# An antibody interface on a Deinococcus excisionase-family protein

The surface this antibody Fv covers runs along a helix, through the loop that follows it and across to a second helix. It belongs to a putative DNA binding domain protein of the excisionase family from Deinococcus.

Target sequence: MTNHMTPLDTKDLTPMTDRTTLVPQVYTPKEAETLLRLSKNTVNALLNSGQLRAVRYGRKWLIPHAAIAEFLQAETQ

Starting Fv: VH: QVQLQQSGTELMRPGASVKISCKAFGYTDDELAINWMKQRPGQGLDWIGYIIPSLGLATNNRKFKGKATLTVDRSSSTAYMELSSLTSEDSAVYYCARAEPGERYFAYWGQGTLVTVSA VL: DIVLTQSPTYLAVSLGQRATISCRASESVNFYGIEAMHWYQQKPGQPPKLLIYRASNLASGIPARFSGSGSRTDFTLTINPVETDDVATYYCQQDYSTPYTFGSGTKLEIK

A model of the two together, with the target as the first chain:
């Protein structure tokens, strides 16, 4: 009876600034191709040159949402 | 494993142009940016810009816009930097450099190319 | 442009002692937990050599007596113990945003 937590308690851990943007937090290169409307070769070169920020986990790239936003804001040059 | 070899010393007159090269040896990857830096004698380093060979994409520091032009020959794994309208302010050592995959920092450096501009 | 201010400009340290070099950025260089700050060593007549990347990661082939720390705007390179081979100029460098910039340098000498 006292061991249950209501679902509403989880809202207290996510302040009013939470807009459910935490899902999805990371993207794959294939997802980045779609989001950015860029070819596989272009996304790979941007990842390998560091111009699209990502974390390397083994042989895979994990692209934070913020990296997509950063890239879109710096779209010139 | 990766080595960057630059062209030799250039003795130039004001108003001329010079093109210096940076050839990659070992395991090369034309998706990785080749960066260029300027270092005047006894002074710090200025980042000039980079080029991504597979994309032909170059980005210059606005401080060097119109001064430095970055190009690449993918077939020879060679990056080039052309400096135009030379003045004594262009007298410096110029370096090319490359990061590890997925990084921007400079893990591999060429030996440097001295450019001297004198009247 | 992000300005990197190094201190001190000149540093004299006895052999076997600790050297501490500071780098302060005019803006945060933190990208979602990644500190886009790096350290290089340069000896006369040579290109710079990478020592530390992403604030605290030791580059390949660099002795463990080099270490880095800091976050956001304040970063430190530590050499402990200092050896004769460490006489050089040290630069911090950010790649958070273009133009990438370097600190003005710290020249380390043995007293």
């Amino acid at each position: 009876m006292t061991n249950h937590m209501t679902p509403l308690d989880t809202k207290d851990l996510t302040p009013m600034t939470d807009r459910t943007t935490l899902v999805p937090q990371v993207y794959t290169p294939k997802e980045a191709e779609t989001l950015l409307r860029l070819s596989k070769n272009t996304v790979n070169a941007l990842l390998n040159s560091g111009q699209l920020r990502a974390v390397r986990y083994g042989r895979k790239w994990l692209i934070p949402h913020a990296a997509i936003a950063e890239f879109l804001q710096a779209e010139t040059q | 494993q990766v080595q960057l070899q630059q062209s030799g010393t250039e003795l130039m007159r004001p108003g001329a142009s010079v093109k210096i090269s940076c050839k990659a040896f070992g395991y090369t990857d034309d998706e990785l940016a080749i960066n260029w830096m300027k270092q005047r004698p006894g002074q710090g380093l200025d980042w000039i810009g980079y080029i991504i060979p597979s994309l032909g994409l170059a980005t210059n520091n606005r401080k060097f816009k119109g001064k430095a032009t970055l190009t690449v020959d993918r077939s020879s794994s060679t990056a080039y930097m052309e400096l135009s309208s030379l003045t004594s302010e262009d007298s410096a050592v110029y370096y090319c450099a490359r990061a590890e995959p997925g990084e921007r920092y400079f893990a591999y450096w060429g030996q440097g190319t001295l450019v001297t501009v004198s009247a | 442009d992000i300005v990197l201010t190094q201190s001190p400009t000149y540093l004299a340290v006895s052999l076997g002692q600790r050297a501490t070099i500071s780098c302060r950025a005019s803006e945060s260089v933190n990208f979602y937990g990644i500190e886009a700050m790096h350290w290089y060593q340069q000896k006369p007549g040579q290109p710079p050599k990478l020592l530390i990347y992403r604030a605290s990661n030791l580059a390949s082939g660099i002795p463990a007596r080099f270490s880095g720390s800091g976050s956001r705007t304040d970063f430190t390179l530590t050499i402990n113990p200092v050896e004769t081979d460490d006489v050089a100029t040290y630069y911090c460098q950010q790649d958070y945003s273009t133009p990438y910039t370097f600190g003005s340098g710290t020249k380390l000498e043995i007293k």

Nothing here has been measured: the structures and all effects on binding are computed. Binder residues carry the prefix VH or VL, and residues without a prefix belong to the target. Numbering is sequential along each chain and follows no antibody scheme.

At the start, VH covers the helix from T42 to S49 and the loop residues G50, Q51 and R53. VL also meets R53 and extends to A66, A67 and E70 on the second helix. Each design is made from the best one so far, the incumbent, and compared with it. Substitutions are carried forward only when a design replaces the incumbent.

## The contacts around R53 and N48

The VL F31W design is predicted to keep the binding strength of the incumbent, which stays. In CDR-L1, the phenylalanine rests against R53, A66, A67 and E70. Tryptophan retains R53 and A67, reaches A54 and P64, and hydrogen-bonds to E70. The larger ring appears to exchange one set of contacts for another of similar worth.

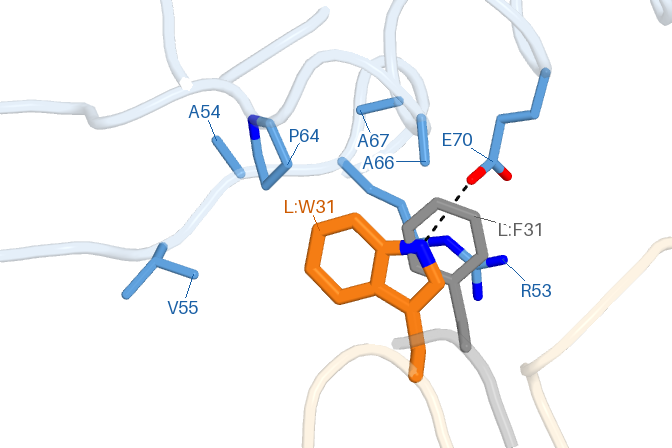
VL F31W near R53, P64, A67 and E70, with the old side chain gray, the new one orange and target residues blue. Each close-up shows one of several predicted models, with close polar atoms joined by dashes; the text goes by what most predictions agree on, which may be fewer bonds.

The next design combines VH P101S, VL Y32V and VL Y96R, and its predicted grip tightens. In CDR-H3, serine hydrogen-bonds to N48, which proline only grazed. Valine largely withdraws from A66. In CDR-L3, arginine keeps the backbone hydrogen bond to R53 and adds a salt bridge to E70, though it brings its positive charge near that of R53. This comparison cannot divide the credit, and all three substitutions enter the new incumbent.

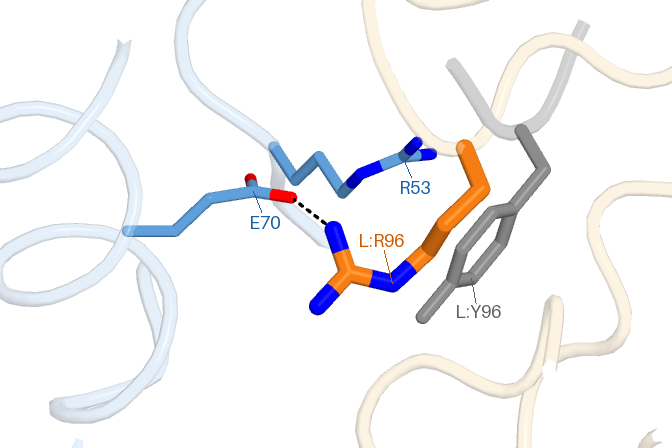
VL Y96R beside target residues R53 and E70.

With VH E31N, modelled engagement of the target intensifies, and this design becomes the incumbent. The CDR-H1 glutamate lay against N44, A45 and N48 and hydrogen-bonded to N48. Asparagine stays against A45 and N48 while its backbone bonds to the backbone of S49. A shorter, neutral side chain may let the loop settle closer to the end of the helix.

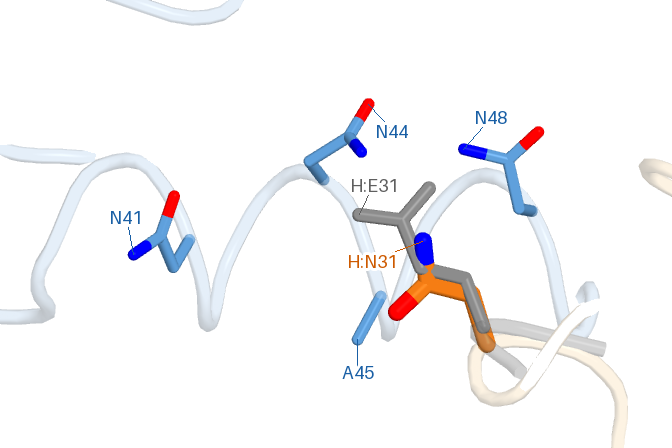
VH E31N with N41, N44, A45 and N48.

For VH S54L, the prediction is impaired binding. Serine in CDR-H2 just brushes A45, and leucine does no more than brush N41 and A45. These contacts explain little, although a hydrophobic side chain with nowhere to bury itself may be a liability.

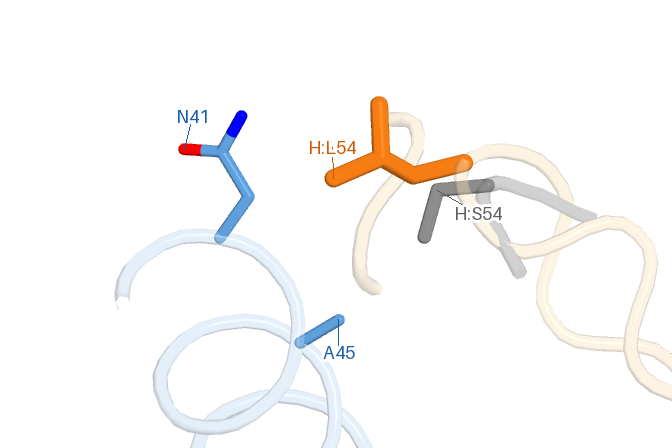
VH S54L next to N41 and A45.

The reversion VL R96Y is predicted to be neutral for binding, so arginine stays. Tyrosine keeps the backbone bond to R53 and removes both the attraction to E70 and the repulsion from R53, which may roughly cancel. The earlier combined gain therefore probably owes more to VH P101S, VL Y32V or both.

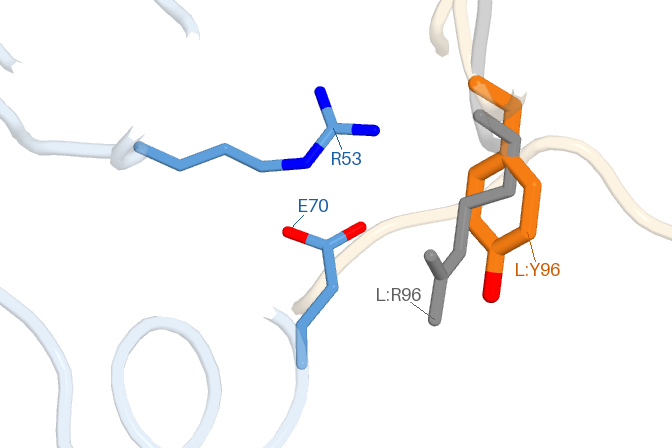
VL R96Y with R53 and E70.

## CDR-H3 and the flanking loops

The computed effect of VH G102H is much weaker engagement than the incumbent's. Glycine makes a backbone-to-backbone hydrogen bond with N48. Histidine instead presses against N48 and W61, while VH S101 loses its bond to N48 and VH R104 its packing against G50. The added side chain seems to displace a closely fitted stretch of loop.

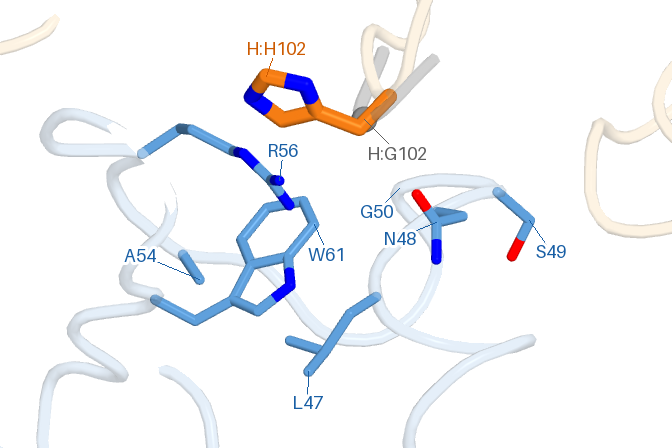
VH G102H among L47, N48, G50, R56 and W61.

The interaction made by VL F31G is expected to match the incumbent's in strength, and the substitution is not kept. Removing the ring leaves only faint contact with R53 and E70, and VL R96 loses its backbone bond to R53, along with the nearby like charge. Meanwhile VL V32 settles against R53, P64 and A66, so a neighbour may be compensating for the missing ring.

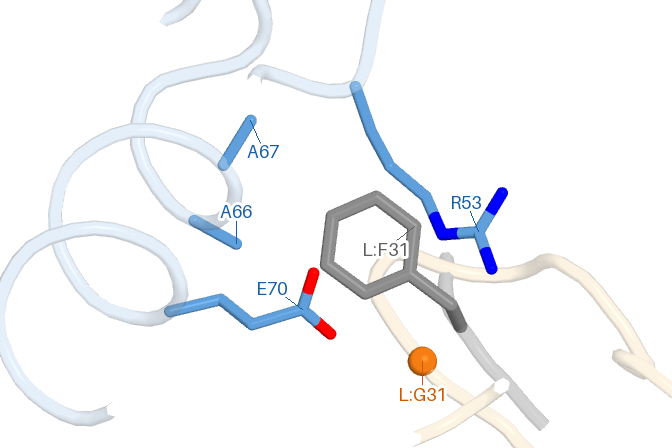
VL F31G opposite R53, A66, A67 and E70.

Altering the binder with VH L32F, VH Y50N and VL F31A greatly loosens its predicted hold. Phenylalanine only skims N48, where leucine fitted snugly. Asparagine keeps a hydrogen bond to Q51 but lacks the tyrosine ring's packing, and alanine retains R53 while giving up the second helix. New contacts form elsewhere, including those of VH I52 and VH T59 with Q51, but VL Y100 loses its bond to that residue. No single substitution can be blamed.

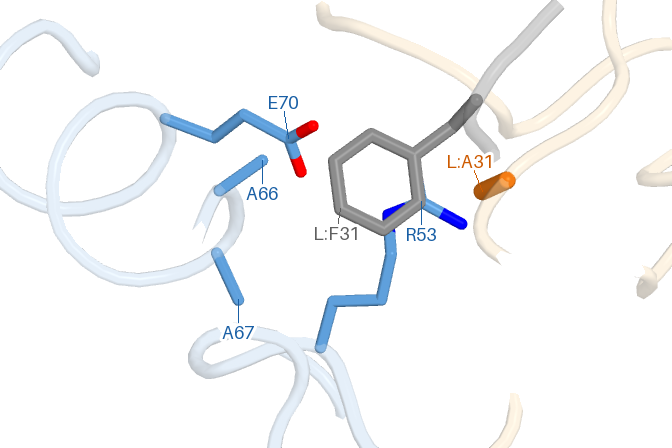
VL F31A with R53, A66, A67 and E70.

Under VH G102L, predicted engagement wanes sharply. The incumbent's glycine bonds to the backbone of N48, but the leucine design cannot be placed reliably on the target, so there are no new contacts to read. Crowding at this close approach is a plausible cause.

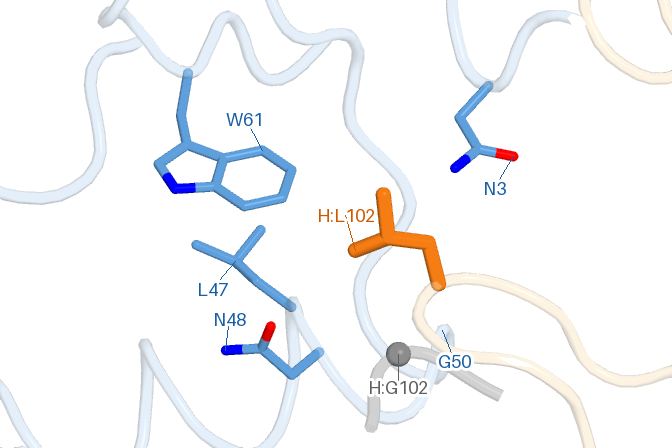
VH G102L near L47, N48, G50 and W61.

The calculation for VH G102N gives severely impaired binding. Like histidine, asparagine trades the backbone bond for contact with N48 and W61. VH L32 and VH S101 lose their holds on N48, and VH R104 loses its packing against G50 while gaining a bond to the Q51 backbone. Aromatic, aliphatic and small polar replacements all fare badly, suggesting that the site needs glycine's size or backbone freedom.

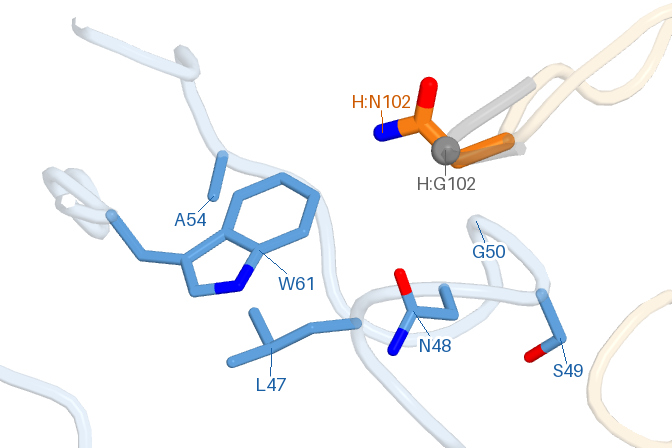
VH G102N with N48, S49, G50 and W61.

## The S49 and Q51 turn

Together, VH I52V, VH L57F and VH S101G are predicted to be unfavorable for binding. Valine still lies against S49, and neither residue at VH 57 makes lasting contact. Glycine gives up serine's hydrogen bond to N48, and the bond from VL Y100 to Q51 also disappears, although VL V32 gains contact with P64. The lost polar contacts are a reasonable explanation, but the serine's part is not isolated.

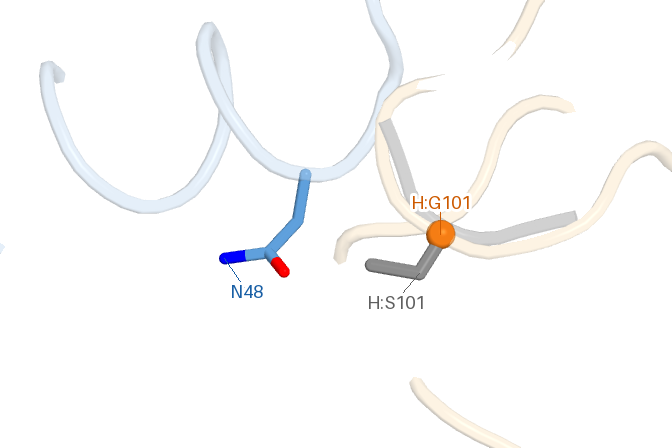
VH S101G beside N48.

With VH I52S, VH R104Q and VL T98N, computed engagement is comparable to that of the incumbent, which remains. Serine loosens the contact with S49, and VL 98 stays clear of the target. Glutamine bonds to the S49 backbone in place of arginine's contacts with G50, R53 and E70. The Fv shifts: VH A33 meets S49, VH Y50 moves its bond from Q51 to the G50 backbone, and the VH L57 backbone bonds to Q51. These gains may offset the losses, which include packing at T42 and N48.

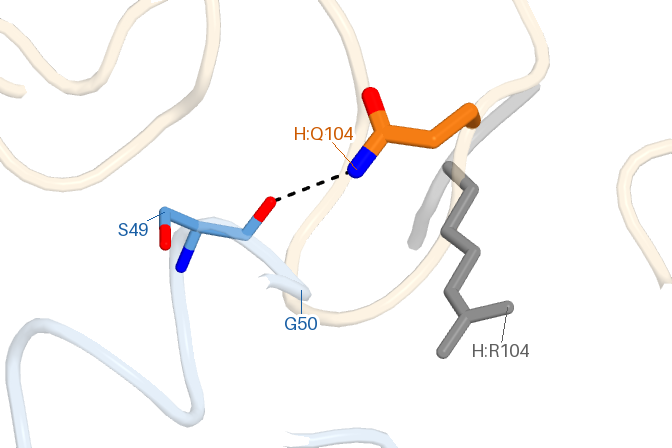
VH R104Q with S49 and G50, the old binder laid onto the new pose.

## The edge of CDR-L1

The interaction made by VL I34A with VL A36L gains predicted strength, making this design the incumbent. VL 34 has no stable target contact before or after, VL 36 only grazes R53 in either form, and VL F31 loses contact with E70. The contacts do not explain the gain, though the pair might alter how the loop is supported.

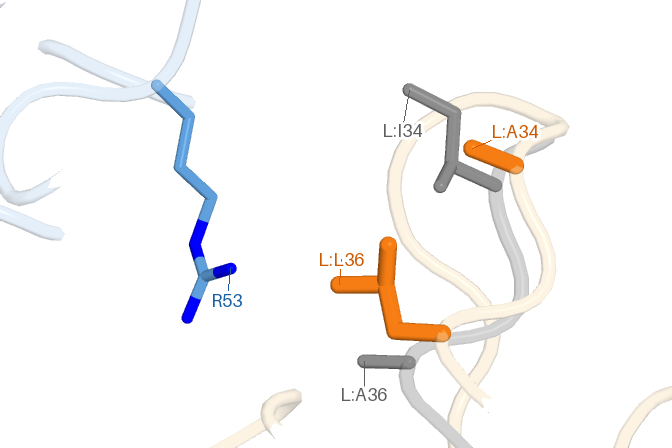
VL A36L and VL I34A near R53.

## CDR-H1 and the two CDR3 loops

When the binder takes VH N31D and VL D95K, its modelled grip slackens greatly, and no dependable bound arrangement emerges. In the incumbent, VH N31 bonds to the S49 backbone and the VL D95 backbone bonds to R53. Restoring a negative charge at VH 31 or placing lysine near the positive R53 could each be costly.

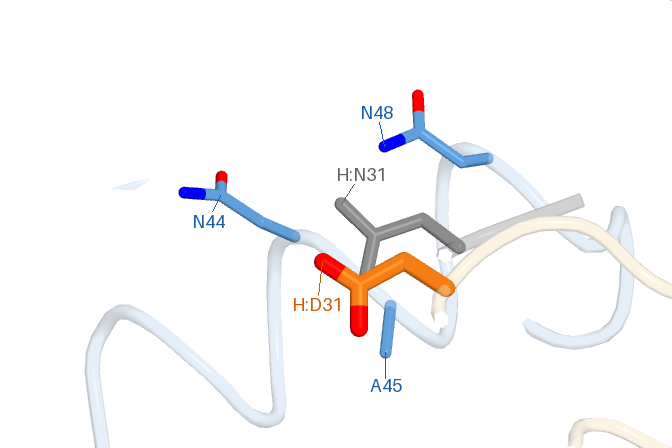
VH N31D with N44, A45 and N48.

Predicted engagement by the design pairing VH G102L with VL D95E falls steeply. Both original residues make backbone bonds, to N48 and R53 respectively, and the new complex is too uncertain to interpret. VH G102L alone already had this effect, so little can be learned about the glutamate.

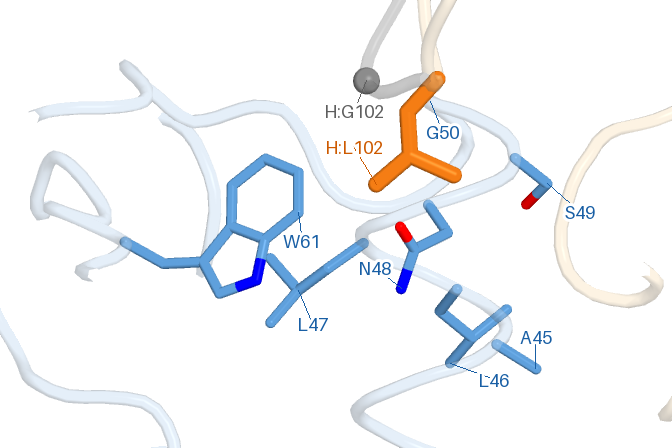
VH G102L near L47, N48, G50 and W61, the variant laid onto the earlier design's pose.

For VH N31F, VH E100N and VH R104T, the model returns weaker binding. Phenylalanine keeps contact with A45 and N48 but loses the backbone bond to S49, while VH 100 stays at the fringe of N48. Threonine still touches G50 but neither bonds to its backbone nor reaches R53. The lost bonds to the target's main chain may account for the decline.

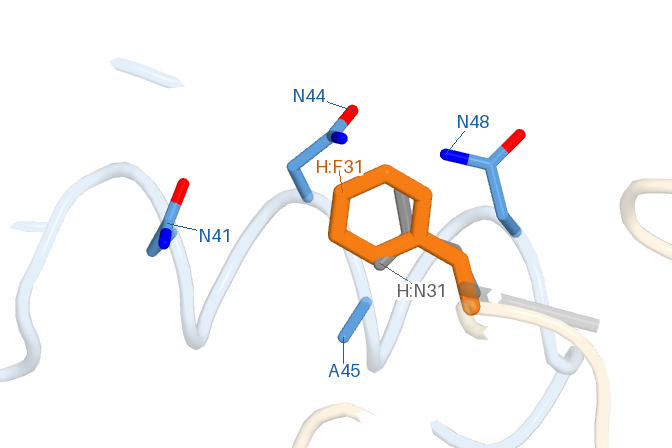
VH N31F alongside N41, N44, A45 and N48.

The combination of VH E100D, VH R104Y and VL Y100P is predicted to be highly unfavorable, and its placement on the target is unresolved. VH E100 had only slight contact with N48, whereas VH R104 bonded to the G50 backbone and VL Y100 to Q51. Proline lacks tyrosine's hydroxyl and could also distort CDR-L3, but the individual effects cannot be separated.

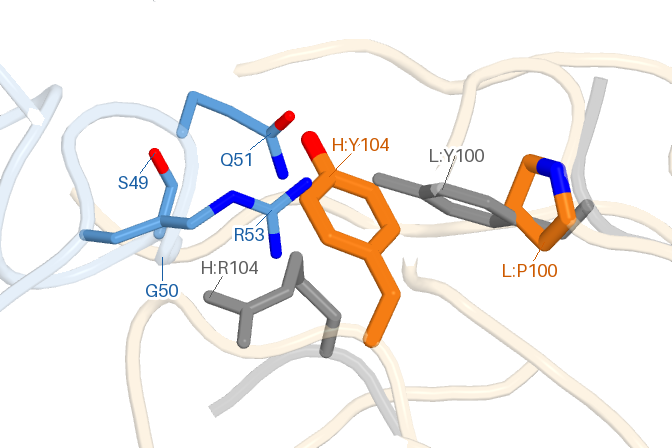
VH R104Y and VL Y100P with S49, G50, Q51 and R53, the variant laid onto the earlier design's pose.

The expected effect of VH N31V with VH L32G is reduced engagement. Valine keeps contact with N48 but loses A45 and the backbone bond to S49, and glycine has no side chain to replace leucine against N48. VL F31 regains E70, apparently too little to make up for the looser fit of CDR-H1.

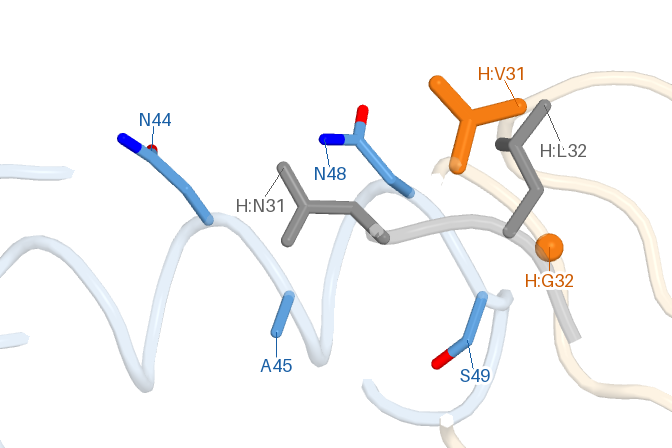
VH N31V and VH L32G with N44, A45, N48 and S49.

## The whole interface

The best design carries VH E31N and VH P101S together with VL Y32V, VL I34A, VL A36L and VL Y96R. It is predicted to bind far better than the starting Fv, with moderate confidence in the modelled interface.

Final Fv: VH: QVQLQQSGTELMRPGASVKISCKAFGYTDDNLAINWMKQRPGQGLDWIGYIIPSLGLATNNRKFKGKATLTVDRSSSTAYMELSSLTSEDSAVYYCARAESGERYFAYWGQGTLVTVSA VL: DIVLTQSPTYLAVSLGQRATISCRASESVNFVGAELMHWYQQKPGQPPKLLIYRASNLASGIPARFSGSGSRTDFTLTINPVETDDVATYYCQQDRSTPYTFGSGTKLEIK

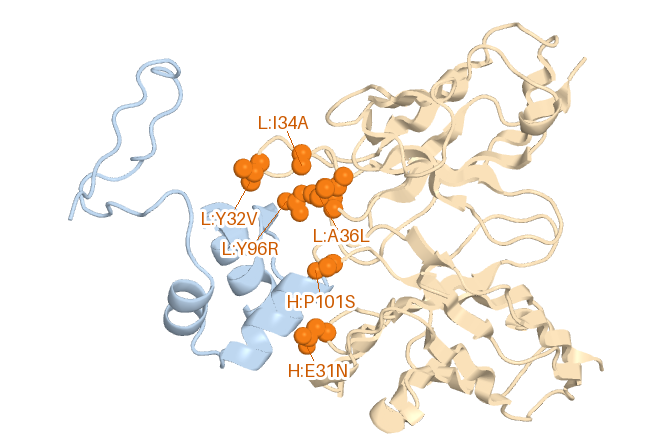
The final complex, with the target pale blue, the binder pale orange and side chains that differ from the start as orange spheres.

The predictions favor a close, hydrogen-bonded fit around N48 and S49. The firmest preference is glycine at VH 102, followed by asparagine at VH 31, both bonding backbone to backbone. Combined substitutions give less direct support to serine at VH 101, which bonds to N48 and R56 in the final design, and to leucine at VH 32. Around them, the aliphatic VH I52 and VH L55 cover the helix, the tyrosines VH Y50 and VL Y100 hold Q51, and VH R104 bonds to the G50 backbone, although a shifted design with glutamine there fares about as well.

The R53 and E70 side appears more tolerant. VL D95 and VL R96 hold R53 through their backbones, VL 96 accepts arginine or tyrosine, and VL 31 accepts phenylalanine, tryptophan or glycine. Alanine at VL 34 and leucine at VL 36 are favored as a pair despite little direct contact. The predictions argue against adding a side chain at VH 102, placing leucine at VH 54, and combining substitutions that strip hydrogen bonds from the stretch between N48 and Q51.